The target here is a TF-B3 domain-containing protein from maple (Acer), and the sequence may be just one domain of it. B3 domains are best known as DNA-binding modules of plant transcription factors. The binder is a nanobody, numbered sequentially along its chain. All structures and binding outcomes below are computed; nobody has measured any of them.

Target sequence: MAPLIFSKIVTEIDITRSLSIPTSSLGLIPLEEGHSVDMHVYDSCGRLWIFRSSILQQSTGCEGLVLSVNWLEFVSHKNVKVDDEVIFIEEIIMNGPGVGARLYIQVRRKIRLFGQDIWADL

Starting nanobody: QVQLVESGGGLVQAGGSLRLSCAASRSIANIYGTGWYRQAPGKQRELVADINRGGSTNYADSVKGRFTIARDNAKNTAYLQMNSLKPEDTAVYYCNAQIGLFTKVELWGQGTQVTVSS

Computed backbone of the complex, before any changes:
Amino acid sequence: MAPLIFSKIVTEIDITRSLSIPTSSLGLIPLEEGHSVDMHVYDSCGRLWIFRSSILQQSTGCEGLVLSVNWLEFVSHKNVKVDDEVIFIEEIIMNGPGVGARLYIQVRRKIRLFGQDIWADL
Amino acid sequence: QVQLVESGGGLVQAGGSLRLSCAASRSIANIYGTGWYRQAPGKQRELVADINRGGSTNYADSVKGRFTIARDNAKNTAYLQMNSLKPEDTAVYYCNAQIGLFTKVELWGQGTQVTVSS
């Protein structure tokens, strides 16, 4: 099964409070307000992070519930900034020695090089 | 290939109790949610109870106060304790596991019959 990719351009609220992920991007997890989800995520260095997350109503009162991801320790560790791109990569393995989901996180930053914008991994 | 296996179903008198267990045939990494569904003849499958990895639970109104779902992360086991059973609880009970956060992948058991006699 091909990996699924979710990505987002990081906002000020994402790095000062919590990362908001639209529930329309989520699989089949329970989507009731107040429910908690622990995300087990590997970074590019192979470090395991556990992000405590929950389904919450967006703070602006606009549409929809979001998954609110408690990732600020990661933000501090990787020095994530506004306008960086956070990328989640999910692999589902149903055959072979390991079965289950693996979730990876990457962060990229746009830099200007030779008159062009390119994304550099953090 | 991994399978979910239910156990603990059977015939019980009204007012009785049963405990359903759900186990995976092999270890599965990162189950984000597990739950119990039931289907009576001629009806659609309905959620009975679910529990996510963080321990948050949800119950159908018809079973609140009578049924309890629990998960053991160390054993990768989910239980459904059913107390004060009623004839309307008669159904095939299926366990379910949701193994993707973003990816829409789930596993189902083959079901166990619960029959509540009056």

The site on the target mixes two kinds of surface. One is greasy: Leu4, Phe6, Ile21, Leu26, Phe88 and Leu103 cluster together, with Ile92 and Val99 elsewhere. The other is more polar, running through His35, Ser36, Asp38 and His40. The nanobody's third loop (around 98–107) covers the greasy cluster, its second loop (around 50–58) lies over the polar stretch, and its first loop (around 26–32) runs beside the target's 94–101 segment.

Each candidate is compared with the baseline, the best design so far. A candidate predicted to bind better becomes the new baseline with all its replacements; otherwise the baseline stays put.

## Candidate 1: Gly54→Arg with Leu101→Tyr

Binder Gly54 only grazes target Ser36 and Asp38. Binder Leu101 packs against target Leu26, Ile29 and Met39, while its backbone bonds to Gly27 and Glu90. Should this pair be considered a gain-of-binding variant?

Prediction: No, it is expected to lose binding. Arg54 gains a hydrogen bond to target His35, but Tyr101 gives up Leu26, Ile29 and the Gly27 pairing. A likely factor is that the bulkier, more polar Tyr suits this greasy spot less well, though the two replacements aren't separated.

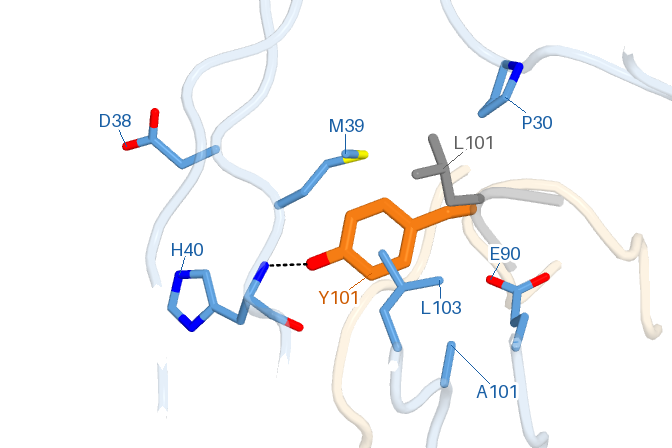
Leu101→Tyr, with the old side chain in gray, the new one in orange and target residues including Met39, Glu90 and Leu103 in blue. Dashes in these pictures mark polar contacts in a single prediction; a bond that most other predictions lack is treated as absent in the text.

## Candidate 2: Ile28→Val, Asp50→Ala and Ser56→Tyr

In the baseline, binder Ile28 packs on target Val99, Asp50 on Pro30, and Ser56 on His35, with a hydrogen bond to the backbone of Ser36. Tell me whether this trio leaves the nanobody binding better or worse than the baseline.

Prediction: Worse, according to the model. The nanobody settles in a different pose, where Ala50 meets Val99 and Tyr56 meets Ile92 and Met94. With the whole arrangement changed, the contacts can't say which replacement is responsible.

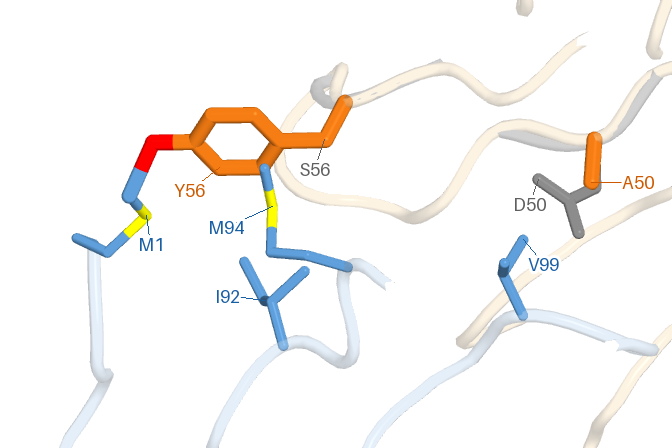
Ser56→Tyr and Asp50→Ala near target Met1, Ile92, Met94 and Val99, with the old binder laid onto the new pose.

## Candidate 3: Arg26→Lys with Ala29→Ile

Binder Arg26 hydrogen-bonds to the backbone of target Gly96. Binder Ala29 pairs backbone to backbone with Val99 and Ala101. I need a nanobody at least as good as the baseline. Does this pair clear that bar?

Prediction: Yes, and it is expected to surpass it. Lys26 reaches the backbones of both Met94 and Gly96. Ile29 keeps the Val99 pairing and packs on that residue too, while neighbouring Asn30 takes up the pairing with Ala101. Ile's larger greasy surface may help beside Val99, but the pair shares the credit. Both replacements join the baseline.

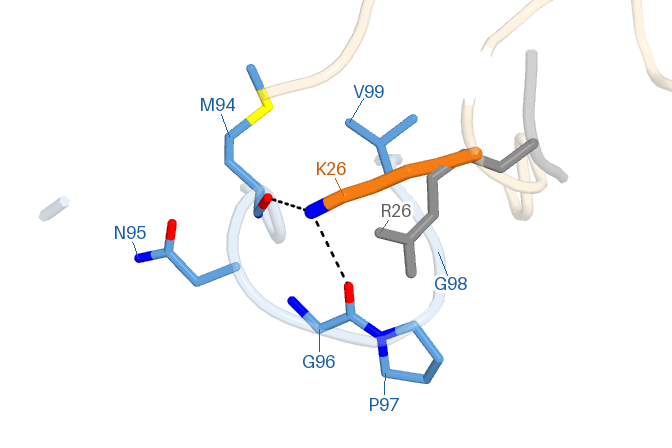
Arg26→Lys beside the target's 94–99 stretch, including Met94, Gly96 and Val99.

## Candidate 4: Phe102→Ile

Binder Phe102 sits among target Leu4, Phe6, Ile21, Leu26, Phe88, Glu90 and Leu103, and its backbone bonds to Gly27 and Glu90. Should Phe102→Ile be considered a gain-of-binding variant?

Prediction: No, it is modelled as losing binding. The backbone bonds survive, but Ile102's side chain packs only on Glu90. Ile is greasy too, so the probable problem is size and shape: it is smaller than Phe and lacks the ring.

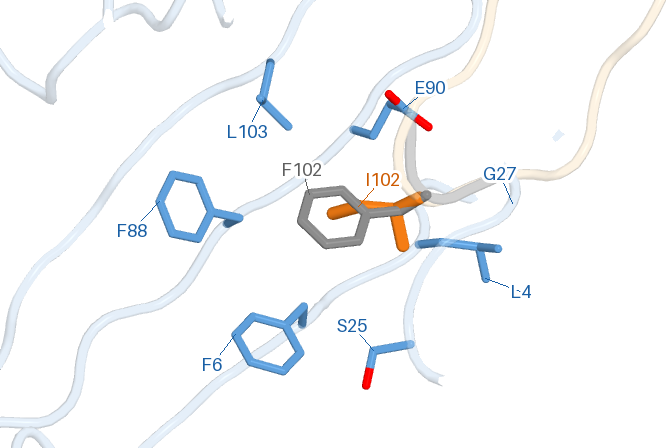
Phe102→Ile among target Leu4, Phe6, Phe88, Glu90 and Leu103.

## Candidate 5: Lys26→Val with Gly100→Tyr

Binder Lys26 bonds to the backbones of target Met94 and Gly96. Binder Gly100 lies close to Ile29, Glu90, Ile92 and Ala101 but hardly presses on them. Tell me whether this pair leaves the nanobody binding better or worse than the baseline.

Prediction: Worse, and by a wide computed margin. Val26 swaps its hydrogen bonds for packing on Val99, and Tyr100 pushes onto Glu90, Ile92 and Ala101. The pose shifts, and binder Ile99 loses Ile92. A large ring where there was no side chain may be too much to fit, but Lys26 changed as well.

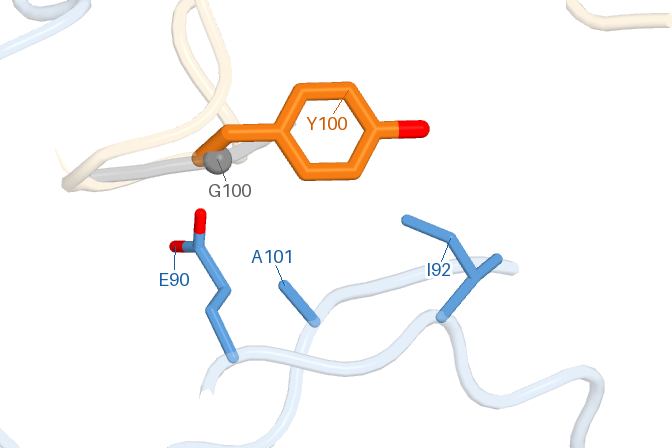
Gly100→Tyr beside target Glu90, Ile92 and Ala101.

## Candidate 6: Tyr32→Met, Asn52→Phe and Leu101→Trp

Binder Tyr32 packs on target Val37, and Asn52 hydrogen-bonds to the backbone of Ser36. Leu101 packs on Leu26, Ile29, Met39 and Leu67. I need a nanobody at least as good as the baseline. Does this trio clear that bar?

Prediction: No, it is expected to fall short. Yet Met32 gains Ile29, Phe52 reaches Pro30, and Trp101 touches more residues than Leu did. Elsewhere, Lys26, Asn30 and Ile99 each lose a contact. Nothing here singles out a culprit, but more contact evidently doesn't guarantee stronger predicted binding.

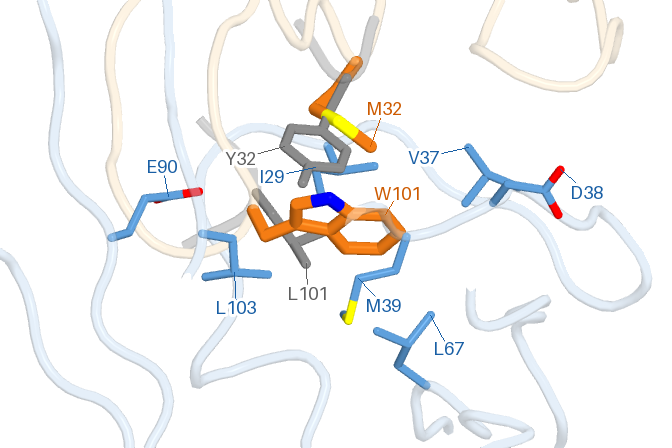
Leu101→Trp and Tyr32→Met near target Ile29, Val37, Met39 and Leu67.

## Candidate 7: Gly100→Ala

This time binder Gly100 changes alone, in its close quarters near target Ile29, Glu90, Ile92 and Ala101. Should Gly100→Ala be considered a gain-of-binding variant?

Prediction: No, binding is predicted to be neutral. Ala100 still only brushes Glu90, Ile92 and Ala101. A few contacts fade elsewhere, including Arg53 on His40. Ala adds just one methyl group, which the site seems able to absorb.

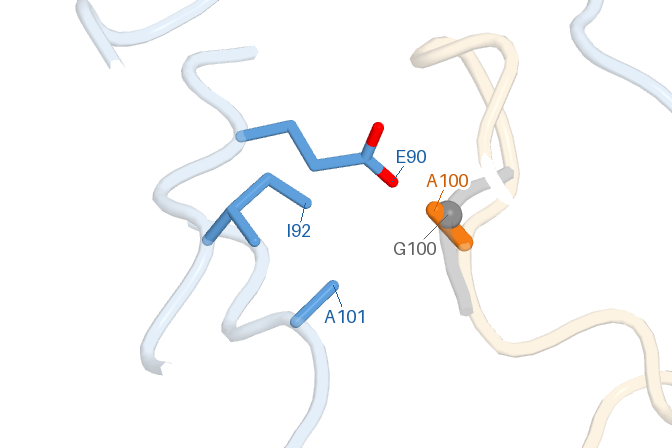
Gly100→Ala beside target Glu90, Ile92 and Ala101.

## Candidate 8: Asn52→Tyr

Binder Asn52, in the second loop, makes one hydrogen bond to the backbone of target Ser36. Tell me whether Asn52→Tyr leaves the nanobody binding better or worse than the baseline.

Prediction: Better, in the model's view. Tyr52 drops that bond and packs on Ile29, Pro30, His35 and Val37 instead. Arg53's backbone also pairs with Asp38. The likely gain is the broad aromatic ring, which covers far more surface than Asn can. Tyr52 joins the baseline.

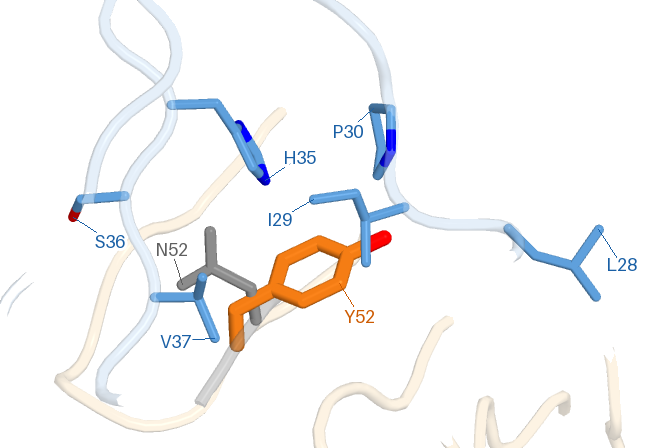
Asn52→Tyr among target Ile29, Pro30, His35, Ser36 and Val37.

## Candidate 9: Thr57→Asn

Binder Thr57 sits at the fringe of the second loop's contacts, just within reach of target His35. I need a nanobody at least as good as the baseline. Does Thr57→Asn clear that bar?

Prediction: Yes, it is expected to match it. Asn57 has no lasting contact with the target, and small changes at Arg53 and Ser56 leave the outcome level. A side chain that does so little probably has little to lose.

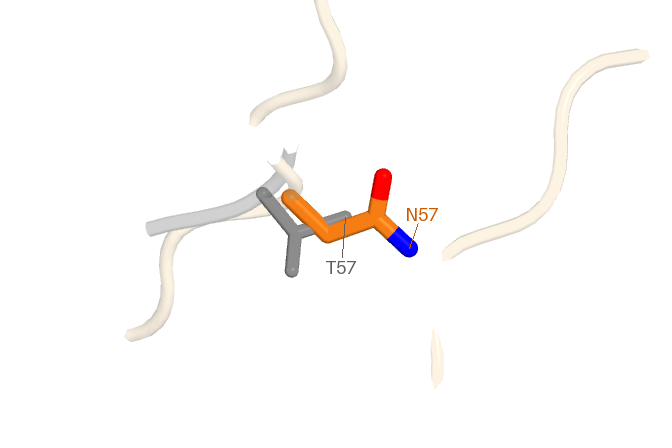
Thr57→Asn, with no target residue close enough to be drawn.

## Candidate 10: Asn30→His with Phe102→Arg

Binder Asn30 bonds to the backbone of target Ala101 through both its side chain and its own backbone. Phe102 still fills the greasy cluster around Leu4, Phe6 and Phe88. Should this pair be considered a gain-of-binding variant?

Prediction: No, it is predicted to lose binding heavily. His30 keeps the backbone pairing and packs on target Gly100. Arg102 leaves nearly all of the cluster, packing only on Ile5 and Ser25. A charged side chain is a poor match for greasy surroundings, which probably matters here, though His30 isn't ruled out.

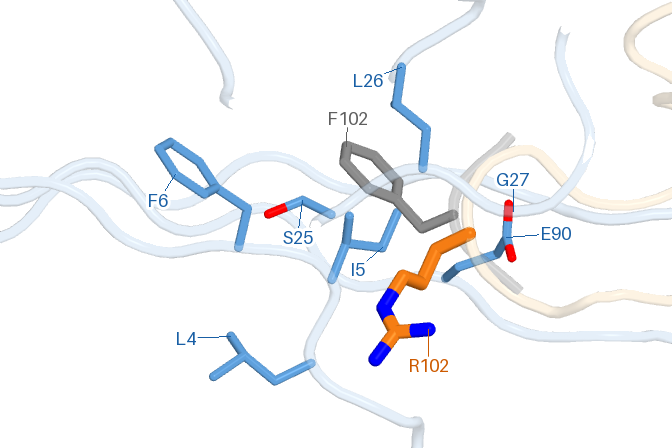
Phe102→Arg near target Leu4, Ile5, Phe6, Ser25 and Glu90.

## Candidate 11: Arg53→Gly with Gly100→Val

Binder Arg53 packs on target Asp38 and His40 and pairs with Asp38 through its backbone. Gly100 remains tucked near Glu90, Ile92 and Ala101. Tell me whether this pair leaves the nanobody binding better or worse than the baseline.

Prediction: Worse, with a large computed drop. Gly53 retains only faint contact, while Val100 presses on Glu90, Ile92 and Ala101. Lost contacts at Arg53 and crowding at Val100 could each contribute; this pair can't tell them apart.

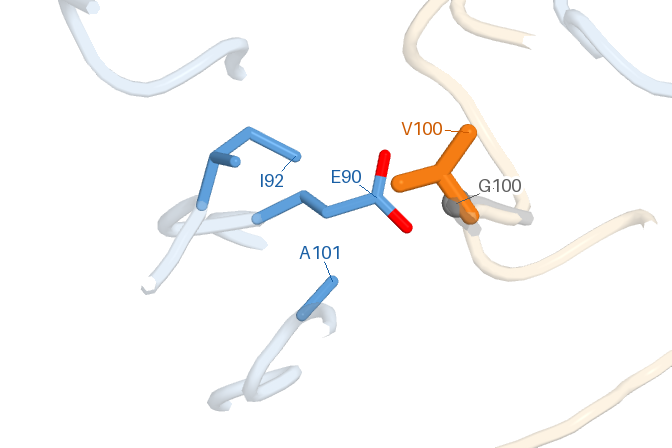
Gly100→Val beside target Glu90, Ile92 and Ala101.

## Candidate 12: Gly100→Val

Here the same Val is tried with binder Arg53 left in place. I need a nanobody at least as good as the baseline. Does Gly100→Val clear that bar?

Prediction: No, it is expected to fall far short. The model finds no pose it trusts, so detailed contacts mean little. Val alone is enough for a large predicted loss, without any change at Arg53. Since Ala was tolerated, side-chain size is the likely issue.

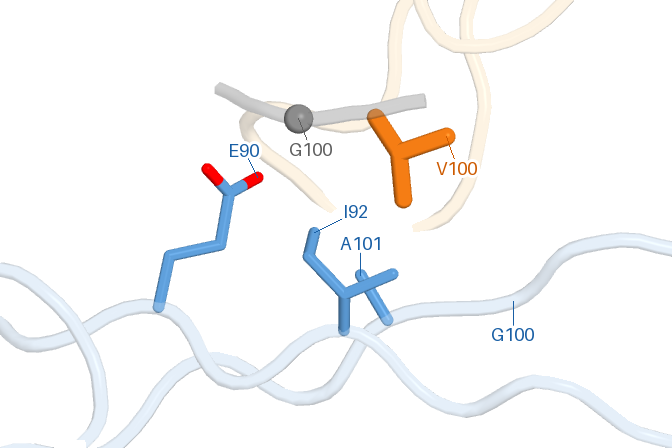
Gly100→Val near target Glu90, Ile92, Gly100 and Ala101.

## Candidate 13: Ile99→Asp

Binder Ile99 packs on target Ile92 and Gly100. Should Ile99→Asp be considered a gain-of-binding variant?

Prediction: No, it is modelled as losing a great deal of binding. Again, no reliable pose emerges. Asp is smaller and negatively charged, so it probably can't replace Ile's greasy contact with Ile92.

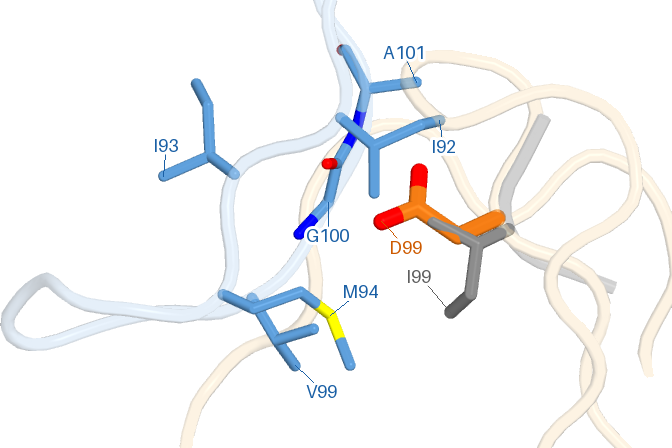
Ile99→Asp near target Ile92, Met94, Val99 and Gly100, with the variant laid onto the earlier design's pose.

## Candidate 14: Ile29→Ser, Tyr32→Phe and Arg53→Leu

Binder Ile29 packs on target Gly98 and Val99 and pairs with Val99 through its backbone. Tyr32 packs on Val37, and Arg53 on Asp38 and His40. Tell me whether this trio leaves the nanobody binding better or worse than the baseline.

Prediction: Better, by the model's estimate. Ser29 keeps the backbone pairing, Phe32 adds Ile29 to Val37, and Leu53 stays on His40. Binder Asp50 and Tyr52 now both hydrogen-bond to His35. Phe's lack of a hydroxyl may suit its greasy neighbours, but the three replacements share the credit. All three join the baseline.

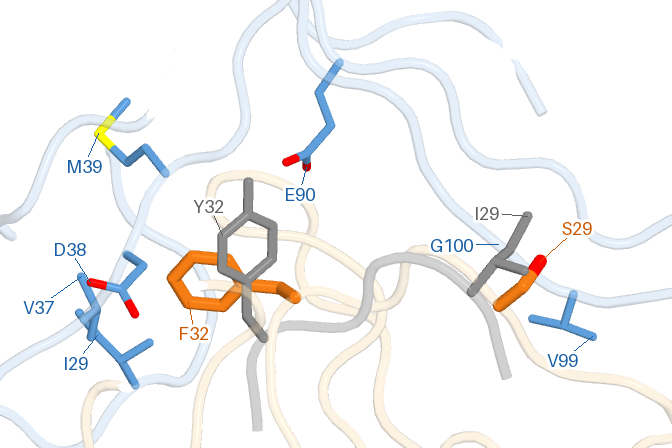
Tyr32→Phe and Ile29→Ser near target Ile29, Val37, Met39 and Val99.

## Candidate 15: Tyr52→Asn, Gln98→Asn and Glu106→Asp

Binder Tyr52 hydrogen-bonds to target His35 and packs on Ser36, Val37 and Asp38. Gln98 and Glu106 both pack on Leu28. I need a nanobody at least as good as the baseline. Does this trio clear that bar?

Prediction: No, it is expected to fall well short. Asn52 returns to its bond with the Ser36 backbone, and the Asp50 and Leu53 contacts with His35 and His40 vanish. Asn98 and Asp106 still touch Leu28. Losing the Tyr ring is a plausible cause, but not an isolated one.

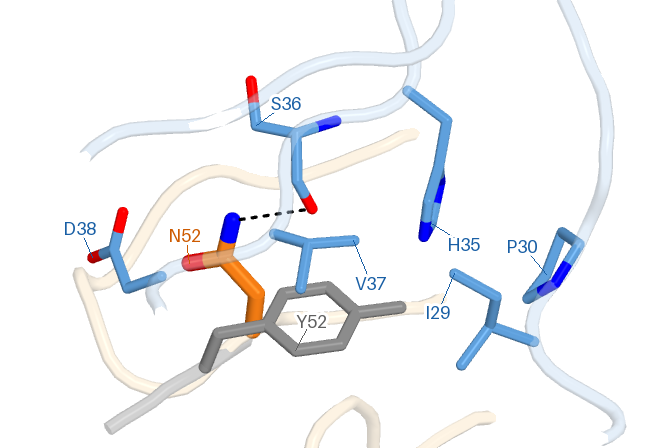
Tyr52→Asn among target Pro30, His35, Ser36, Val37 and Asp38.

## Candidate 16: Ser27→Gly with Ser56→Lys

Binder Ser27 pairs with target Val99 through its backbone. Ser56 packs on Ser36 and Val37 and hydrogen-bonds to Asp38 and Arg52. Should this pair be considered a gain-of-binding variant?

Prediction: No, it is predicted to lose binding. Lys56 forms a salt bridge with Glu32, a sensible match of charges, but Ser56's former contacts go. Gly27 holds nothing steadily, and Ser29 and Tyr52 lose bonds too. The new salt bridge apparently doesn't compensate.

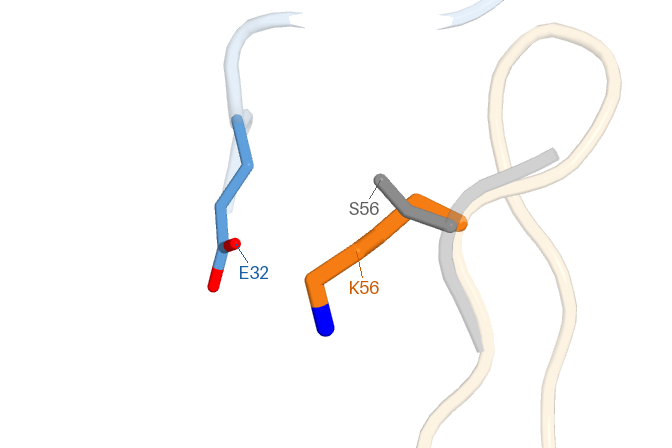
Ser56→Lys beside target Glu32, with the old binder laid onto the new pose.

## Candidate 17: Ser29→Thr

Binder Ser29 meets target Val99 through backbone pairing alone. Tell me whether Ser29→Thr leaves the nanobody binding better or worse than the baseline.

Prediction: Neither; binding is expected to look about equal. Thr29 keeps the same pairing, and the only loss is Ser56's bond to Arg52. Thr is just slightly larger than Ser, and the contact here belongs to the backbone.

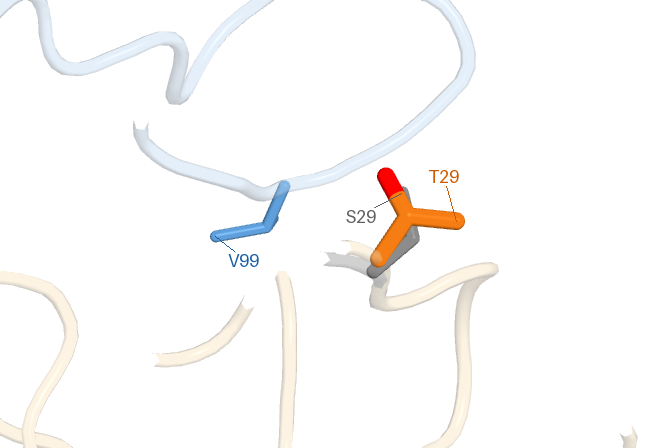
Ser29→Thr beside target Val99.

## Candidate 18: Phe32→Gly with Lys104→Asp

Binder Phe32 packs on target Ile29 and Val37. Lys104 hydrogen-bonds to the backbone of Leu26 and packs on Gly27 and Leu28. I need a nanobody at least as good as the baseline. Does this pair clear that bar?

Prediction: No, it is expected to miss by a long way. Gly32 has no side chain to offer and makes no steady contact; Asp104 merely grazes Leu28. Tyr52 also loses His35, Ser36 and Asp38. Both positions give up real contact, so the blame can't be divided.

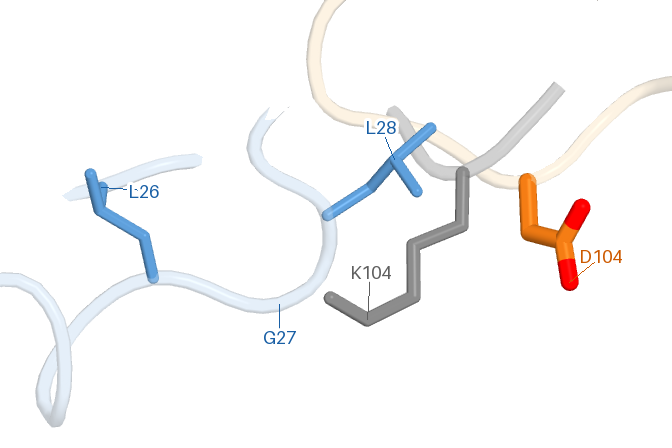
Lys104→Asp beside target Leu26, Gly27 and Leu28.

## Candidate 19: Asp50→Asn

Binder Asp50 hydrogen-bonds to target His35, next to Tyr52's bond to the same residue. Should Asp50→Asn be considered a gain-of-binding variant?

Prediction: No, it is modelled as losing binding by a large margin. Asn50 sits loosely near Pro30, and Tyr52 loses His35, Ser36 and Asp38. Asn is almost the same size as Asp but uncharged, so the negative charge probably matters.

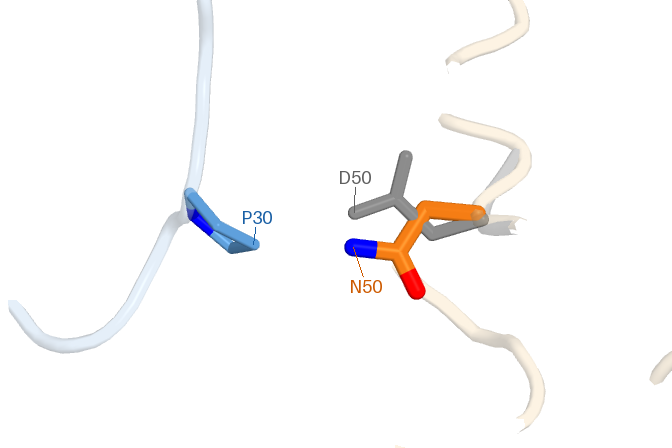
Asp50→Asn beside target Pro30, with the old binder laid onto the new pose.

## What this target wants from a binder

The best design overall is the baseline set by candidate 14. It carries Arg26→Lys, Ala29→Ser, Tyr32→Phe, Asn52→Tyr and Arg53→Leu, and is predicted to bind far better than the starting nanobody.

Final nanobody: QVQLVESGGGLVQAGGSLRLSCAASKSISNIFGTGWYRQAPGKQRELVADIYLGGSTNYADSVKGRFTIARDNAKNTAYLQMNSLKPEDTAVYYCNAQIGLFTKVELWGQGTQVTVSS

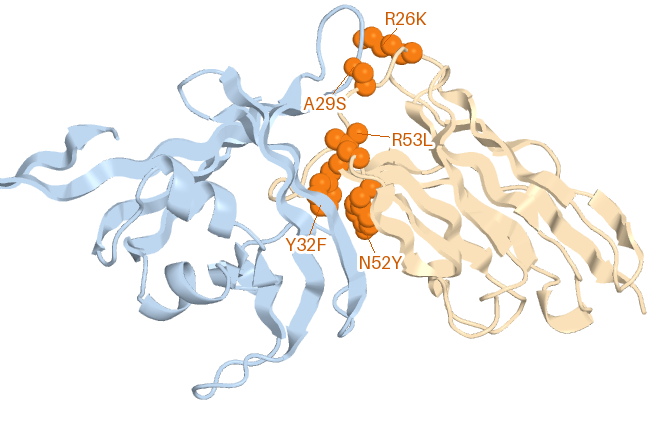
The whole final complex, with the target in pale blue, the nanobody in pale orange and the side chains that differ from the start as orange spheres.

The predictions favor a greasy anchor in the third loop. Position 102 wants a large aromatic: Ile alone weakens it, and Arg appears in a much weaker pair. Position 99 wants a greasy side chain, not an acid. Position 100 should stay tiny, since Ala is tolerated and Val is not. Leu101 looks well suited, though Tyr and Trp were tried only in company.

In the second loop, Tyr52 is the clearest single gain, and Asp50 should keep its charge beside target His35. Leu53 belongs to a successful trio but is unproven alone. Ser56 is best left as it is, with the caution that Tyr and Lys there each came with other changes.

In the first loop, position 29 is forgiving as long as its backbone still pairs with target Val99. An aromatic at 32 and Lys at 26 both appear in the best design, though neither was isolated. The broad advice is to fill the greasy cluster, keep Gly100 small, preserve the contacts at His35, and not assume that an extra contact or salt bridge will repay those it displaces.